# A nanobody against the flagellar protein FliT

The target is FliT, a flagellar protein from Limnobacter; the sequence used here may cover only one domain of it. The site is a stretch of helix and the loop leading into it.

Target sequence: MNQFRPEPDAHPVIALYAQIAEQAARLLRSAQQSQWDEFALQEQQFSQLVQSLNNYPEDPQTLTESEILLRTVYLRQIMNDNDQTHQLVKLRTDELERALVLQNNADRLEKGYGE

The binder is a nanobody (VHH), numbered sequentially along its chain rather than by an antibody scheme.

Starting binder sequence: DVQLQASGGGSVQAGGSLRLSCVASQNISNFILLGWYRQVPGSQRERVALIVDGSTYYAGSVEGRFTISRDNAKNSIYLQMNNLKPEDSAVYYCRAVNSRGYWGQGTQVTVSS

Here is the predicted structure of the unmutated complex.
Amino acid sequence: MNQFRPEPDAHPVIALYAQIAEQAARLLRSAQQSQWDEFALQEQQFSQLVQSLNNYPEDPQTLTESEILLRTVYLRQIMNDNDQTHQLVKLRTDELERALVLQNNADRLEKGYGE
Amino acid sequence: DVQLQASGGGSVQAGGSLRLSCVASQNISNFILLGWYRQVPGSQRERVALIVDGSTYYAGSVEGRFTISRDNAKNSIYLQMNNLKPEDSAVYYCRAVNSRGYWGQGTQVTVSS
């Protein structure tokens, strides 16, 4: 399946939204596969792409109707992927917190010189 | 198929106000883009005001004077036009886009100096 691409004349910010959407999908895939080292690197790249949006102040007068619609499609994709990723990160965080509690309880029992 | 029925046009003196309404035949909550365009004979339709996924956008010539709004319960889109000028005279068309784009049939606005 070919990747959808903006028109050649499209405002550069549209290509940036496409790149952000692709990176959001990569983050979700890494989270789904529990590849957290890769996730951390991809999150840095995602942050850099999102910061690049600052080069394009919000001004809808510079975008065509088709570009506005396409930006909306990418934003919806990004938000949906990010919501799923956030849920997986939350589950991971809760798992680590529970493991820490279990380790602390094990440490107390070991030090208590059981009877 | 979605039908859009625009109304509320008419004649008004410069400085006056009008409120345009557009009623859709189906639920408008799923449209990505809702809005108003206008056309003077001999020219292309130009964008006046849009609602795109909750954000509003206005042509520079109408910003501060026109307000777009929607009422999902009534399947309606509105354009409040204040401080009207002769250059606002046009046929106004409502626009709705989901997987397909739809136009209303238009309502005439005429502003006399």

The target's helix presents acidic E65, hydrophobic I68 and L69, polar T72, and basic R71 and R76. Its loop contributes E58, D59, P60, Q61, L63 and T64.

All structures and binding effects described here are predictions, not measurements. Each design is made from, and compared with, the parent sequence, meaning the best one so far. Mutations always refer to the binder.

## CDR1 and CDR2 against the helix and loop

The first design is L33S, in CDR1, where the leucine rests against target E65 and L69. It ranks worse, and the model finds no reliable placement for the binder. Serine is small and polar, so it probably leaves the hydrophobic surface here poorly covered.

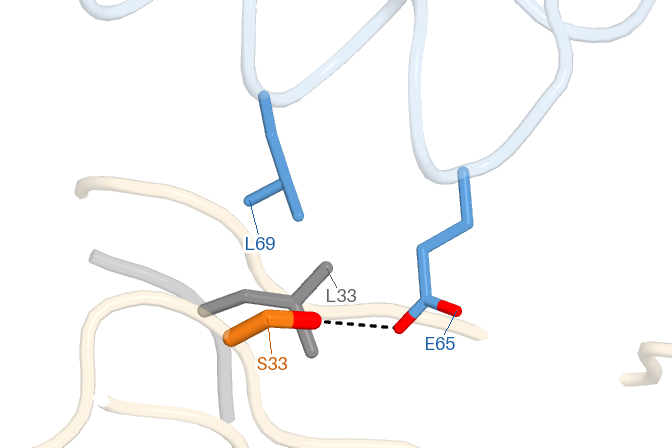
L33S beside target E65 and L69, with the old side chain in gray, the new one in orange and target residues in blue. These views use one predicted model apiece and draw its polar contacts as dashes; a bond that most other predictions lack is treated as absent in the text.

Y58D replaces a CDR2 tyrosine that only grazes target Q61. Computed binding is essentially unchanged. The aspartate is just as peripheral, and although binder Y57 loses its hydrogen bond to target R71, that seems to cost little.

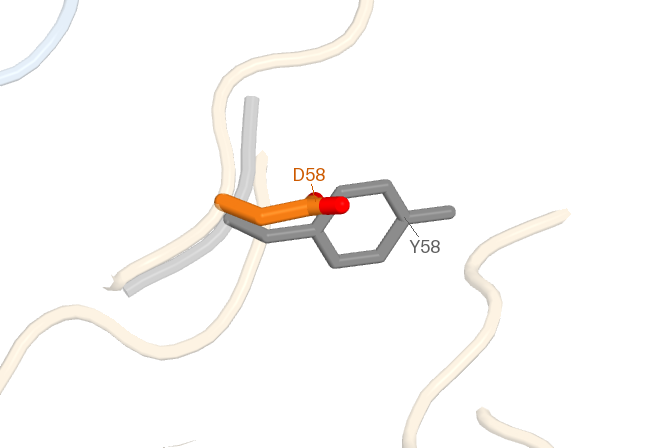
Y58D, with the old binder laid onto the new pose and no target residue near enough to draw.

Also in CDR2, V52Y puts a tyrosine in place of a valine that sits against target I68. The design is predicted to bind far more weakly and has no dependable pose. A large aromatic ring probably cannot fit where the compact valine meets the helix.

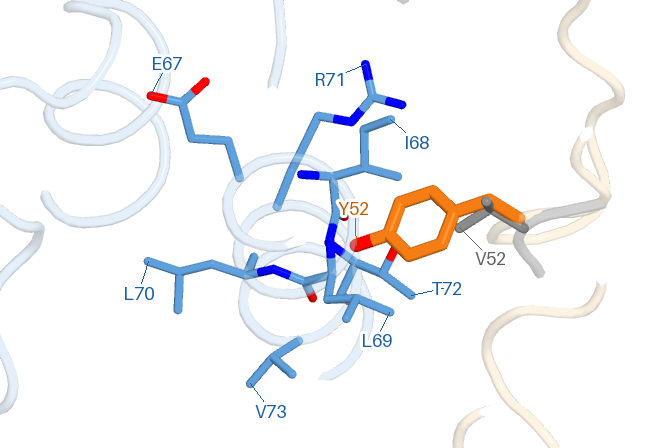
V52Y laid onto the earlier design's pose, with target residues E67 through V73.

L50D changes a CDR2 leucine that makes only slight contact with target I68. By the model, this design is much less likely to bind, and no convincing complex emerges. So small a contact hardly explains the loss. A charge may be costly beside the hydrophobic patch, or the leucine may support the binder's own structure.

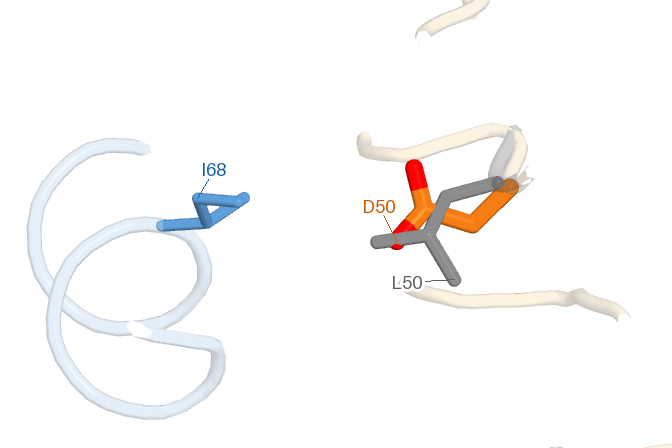
L50D laid onto the earlier design's pose, with target I68.

A59K lengthens a CDR2 alanine that just brushes target Q61. It ranks better and becomes the parent sequence. The lysine still hardly reaches Q61. Elsewhere, binder Y57 gains contact with target D59 and loses its hydrogen bond to R71, while binder L33 slips off target L69. A positive charge may suit the acidic loop, but the contacts do not clearly explain the gain.

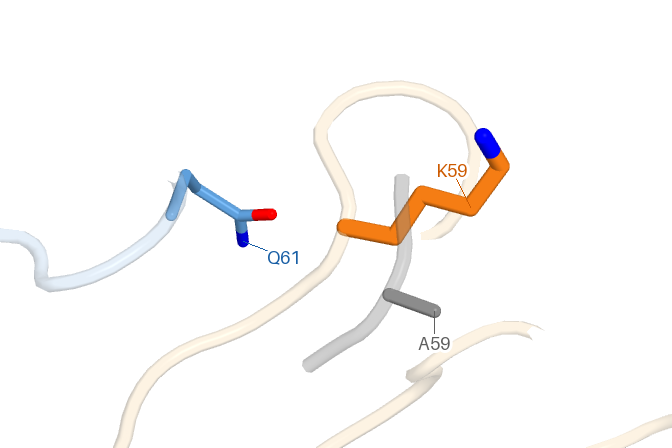
A59K beside target Q61.

Back in CDR1, L33I swaps the leucine, which in this parent lies against target I68, for its isomer. The design is predicted to bind more tightly, and the mutation is kept. Isoleucine touches target E65, I68 and L69 together. It branches closer to the backbone than leucine does, which plausibly fits this patch better while staying hydrophobic.

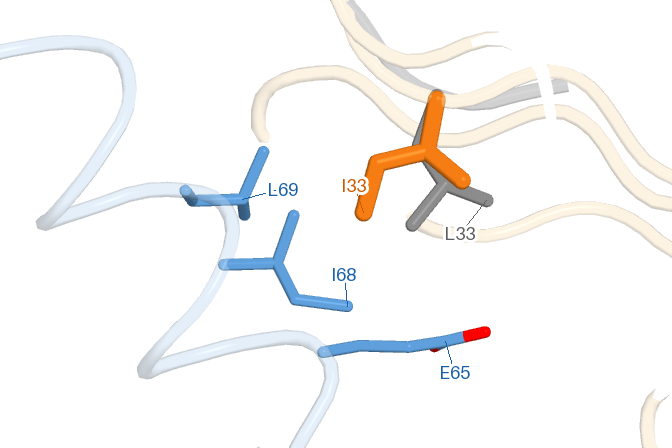
L33I with target E65, I68 and L69.

## CDR3 and neighboring CDR2 positions

L50Q+R95Y alters both the leucine at the edge of target I68 and a CDR3 arginine that forms a salt bridge with target E65. Computed binding drops sharply, and the model cannot settle on a pose. Tyrosine cannot supply the arginine's charge, and glutamine again makes position 50 polar. Either mutation, or both, could be responsible.

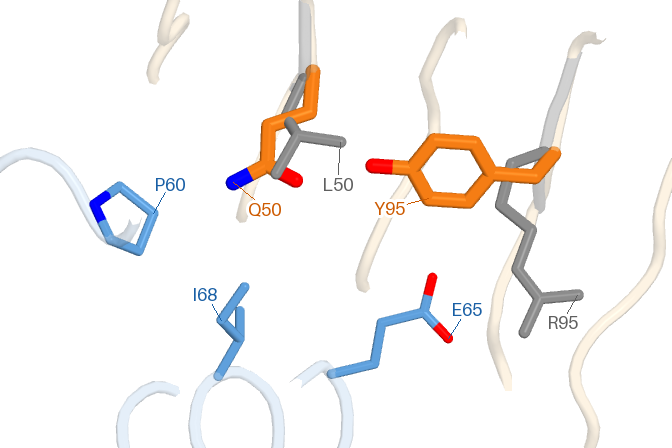
R95Y and L50Q laid onto the earlier design's pose, with target P60, E65 and I68.

In N98K, the CDR3 asparagine being replaced has only a glancing contact with target L69. The design ranks about level with the parent sequence. Lysine stays equally marginal, which suggests that this side chain contributes little to the interface.

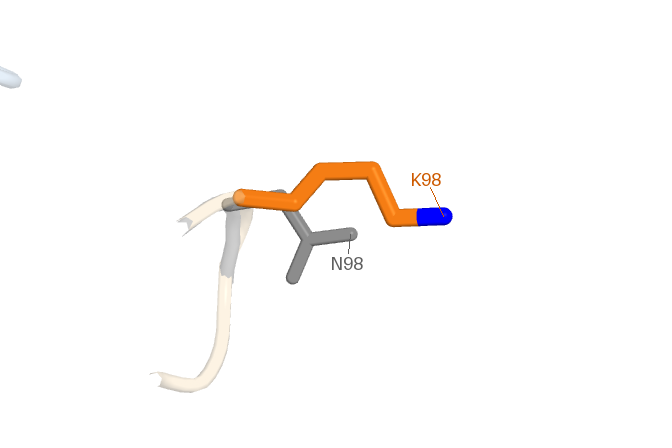
N98K, with no target residue near enough to draw.

K59Q removes the charge from the CDR2 lysine at the fringe of target Q61. Predicted binding holds steady, so the lysine stays. Glutamine also only skims Q61, while binder Y58 gains a backbone hydrogen bond to that residue. Since a neutral side chain does as well, charge alone is unlikely to explain the earlier gain over alanine.

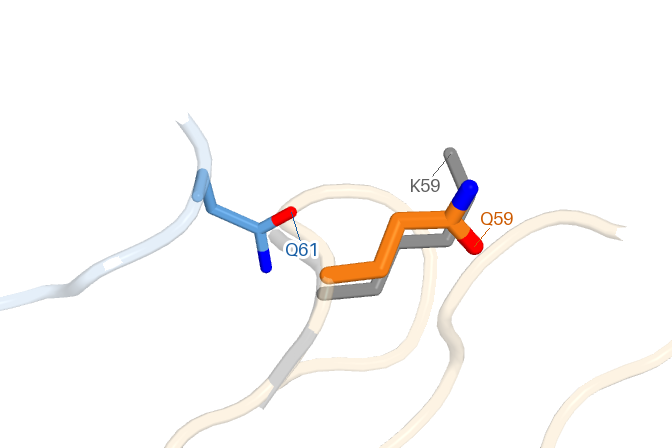
K59Q beside target Q61.

R95H changes the arginine paired with target E65, this time alone. The ranking is about the same, and the mutation is not adopted. The binder, however, takes a different pose, in which histidine hydrogen-bonds to target E43. The tie therefore does not show that histidine can do arginine's job at the original site.

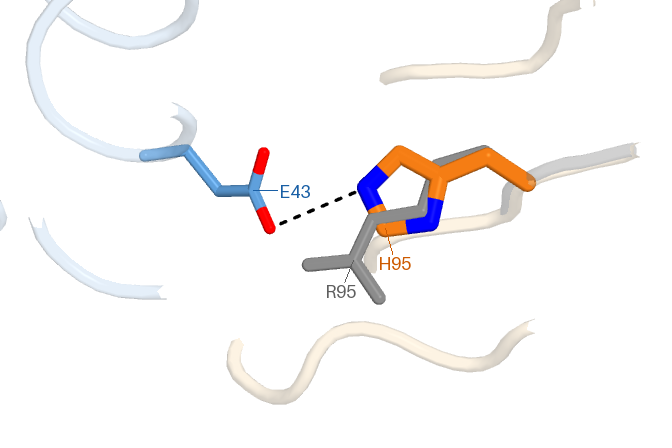
R95H with target E43, the old binder laid onto the new pose.

K59Y+V97H replaces the lysine near target Q61 and a CDR3 valine that leans on target L69. This design is predicted to bind worse. The tyrosine lies against target P60 and Q61, and the histidine touches L69 and E65, hydrogen-bonding to the latter. Meanwhile, binder R47 loses a hydrogen bond to the backbone of target P60, and binder Y57 loses contact with target D59. The larger side chains may disturb the fit along the loop, though their effects cannot be separated.

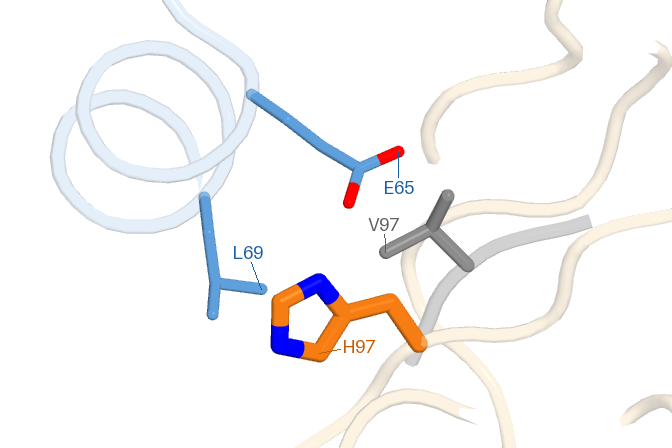
V97H with target E65 and L69.

R95N puts a short, neutral amide in place of the arginine that bridges to target E65. It ranks far worse, with no trustworthy pose. No replacement tried here yields a confident model of the original arrangement, so that arrangement probably depends on arginine's reach and charge.

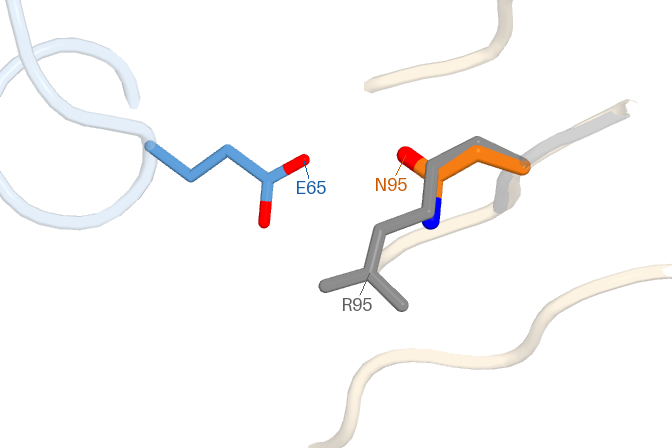
R95N laid onto the earlier design's pose, with target E65.

Y58D+V97N changes the tyrosine that lightly touches target D59 and Q61, together with the valine against target L69. Computed binding goes up, and both mutations enter the parent sequence. Binder D58 makes no consistent target contact, but N97 hydrogen-bonds to target E65, and binder R95 now lies against E65 as well as pairing with it. Y58D alone was neutral in an earlier parent, which points toward N97 without proving it. A compact hydrogen-bond donor plausibly suits the space beside this glutamate.

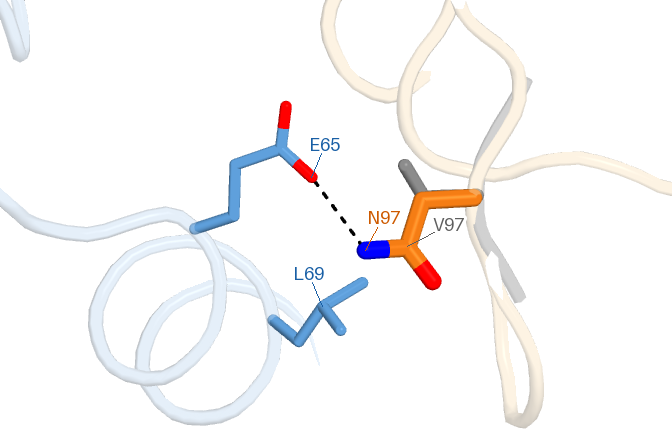
V97N with target E65 and L69.

## The helix face and its edges

D53R reverses the charge of a CDR2 aspartate that touches target T72 and forms a salt bridge with target R76. The model finds this design far less likely to bind and cannot place it with confidence. The likely cause is that an attractive pair gives way to two arginines that repel each other.

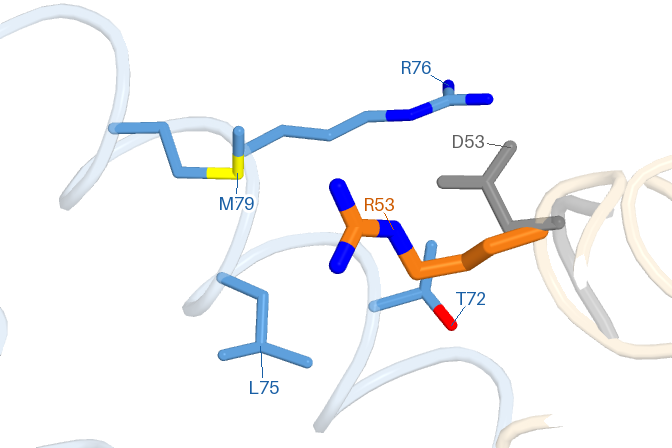
D53R laid onto the earlier design's pose, with target T72, L75, R76 and M79.

I33P substitutes proline for the CDR1 isoleucine spanning target E65, I68 and L69. Predicted binding is much weaker. Proline keeps contact with E65 and I68 but not L69. Binder I32 also loses contact with target R76, and binder N97 touches E65 without its hydrogen bond. Proline constrains the backbone and has no amide hydrogen, so it may distort the surroundings as well as cover less of the patch.

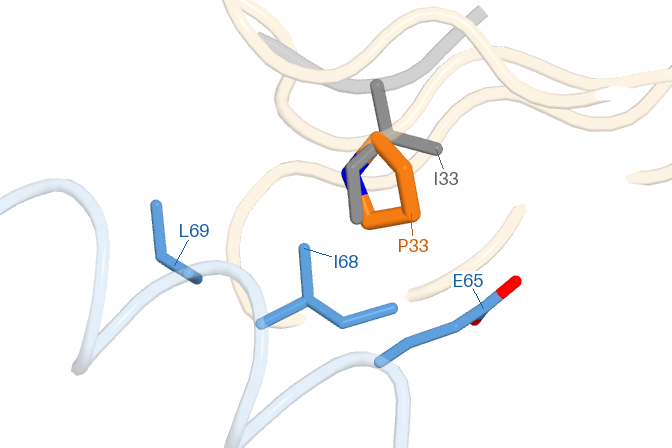
I33P with target E65, I68 and L69.

D53E+Y57W enlarges two CDR2 residues: the aspartate at target T72 and R76, and the tyrosine lying along target E58, D59 and P60. The pair ranks worse. Glutamate keeps the aspartate's contacts and adds a hydrogen bond to T72. Tryptophan touches target P60 and I68 but leaves E58 and D59. Reduced contact with the loop is a plausible cause, although neither mutation is tested alone.

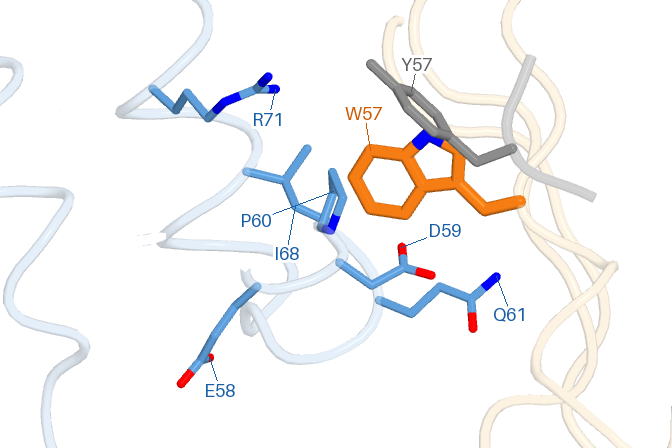
Y57W with target E58, D59, P60, Q61, I68 and R71.

I33Y places an aromatic ring where isoleucine meets target E65, I68 and L69. Computed binding goes down. Tyrosine touches E65 and I68 but misses L69. Binder R47 gains a hydrogen bond to the backbone of target Q61, while binder R95 no longer lies as snugly against E65. Shape seems to matter more than size here, since the bulkier ring reaches less of the patch.

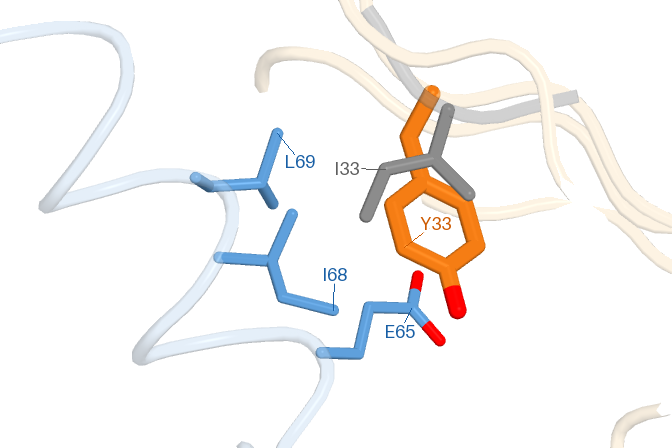
I33Y with target E65, I68 and L69.

## The interface as a whole

The best design overall carries L33I+Y58D+A59K+V97N. It ranks far better than the starting sequence, and its predicted interface is moderately confident.

Final binder sequence: DVQLQASGGGSVQAGGSLRLSCVASQNISNFIILGWYRQVPGSQRERVALIVDGSTYDKGSVEGRFTISRDNAKNSIYLQMNNLKPEDSAVYYCRANNSRGYWGQGTQVTVSS

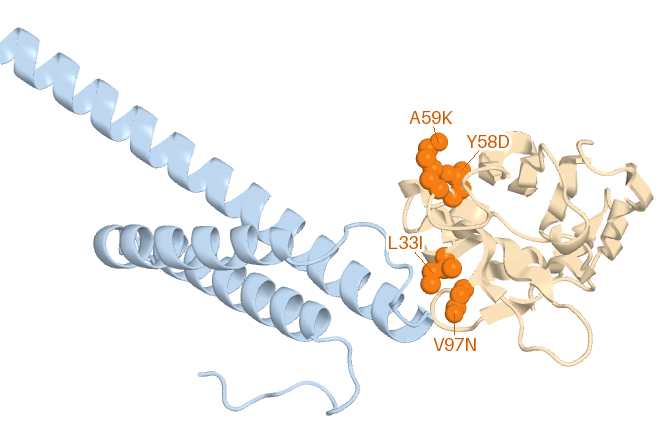
The final complex, with the target in pale blue, the binder in pale orange and side chains that differ from the start as orange spheres.

The predictions favor a hydrophobic center with matched polar partners on either side. Target I68 and L69 are covered by binder I32, I33 and V52. Isoleucine does best at position 33, ahead of leucine, serine, proline and tyrosine. Position 52 appears to need a compact side chain, and position 50 is best left hydrophobic.

On one side, target E65 takes a salt bridge from binder R95 and hydrogen bonds from N97 and framework Y37. On the other, target R76 favors an acidic partner at binder position 53, with aspartate the supported choice. Along the target's loop, binder Y57 covers E58, D59 and P60, while framework R47 hydrogen-bonds to the backbone of P60 and L63.

Binder positions 58 and 98 tolerate the changes tried, and lysine and glutamine serve about equally at 59. The predictions argue against a positive charge facing target R76, a short neutral replacement for binder R95, and aromatic rings, proline or polar side chains at the positions tested around the hydrophobic center.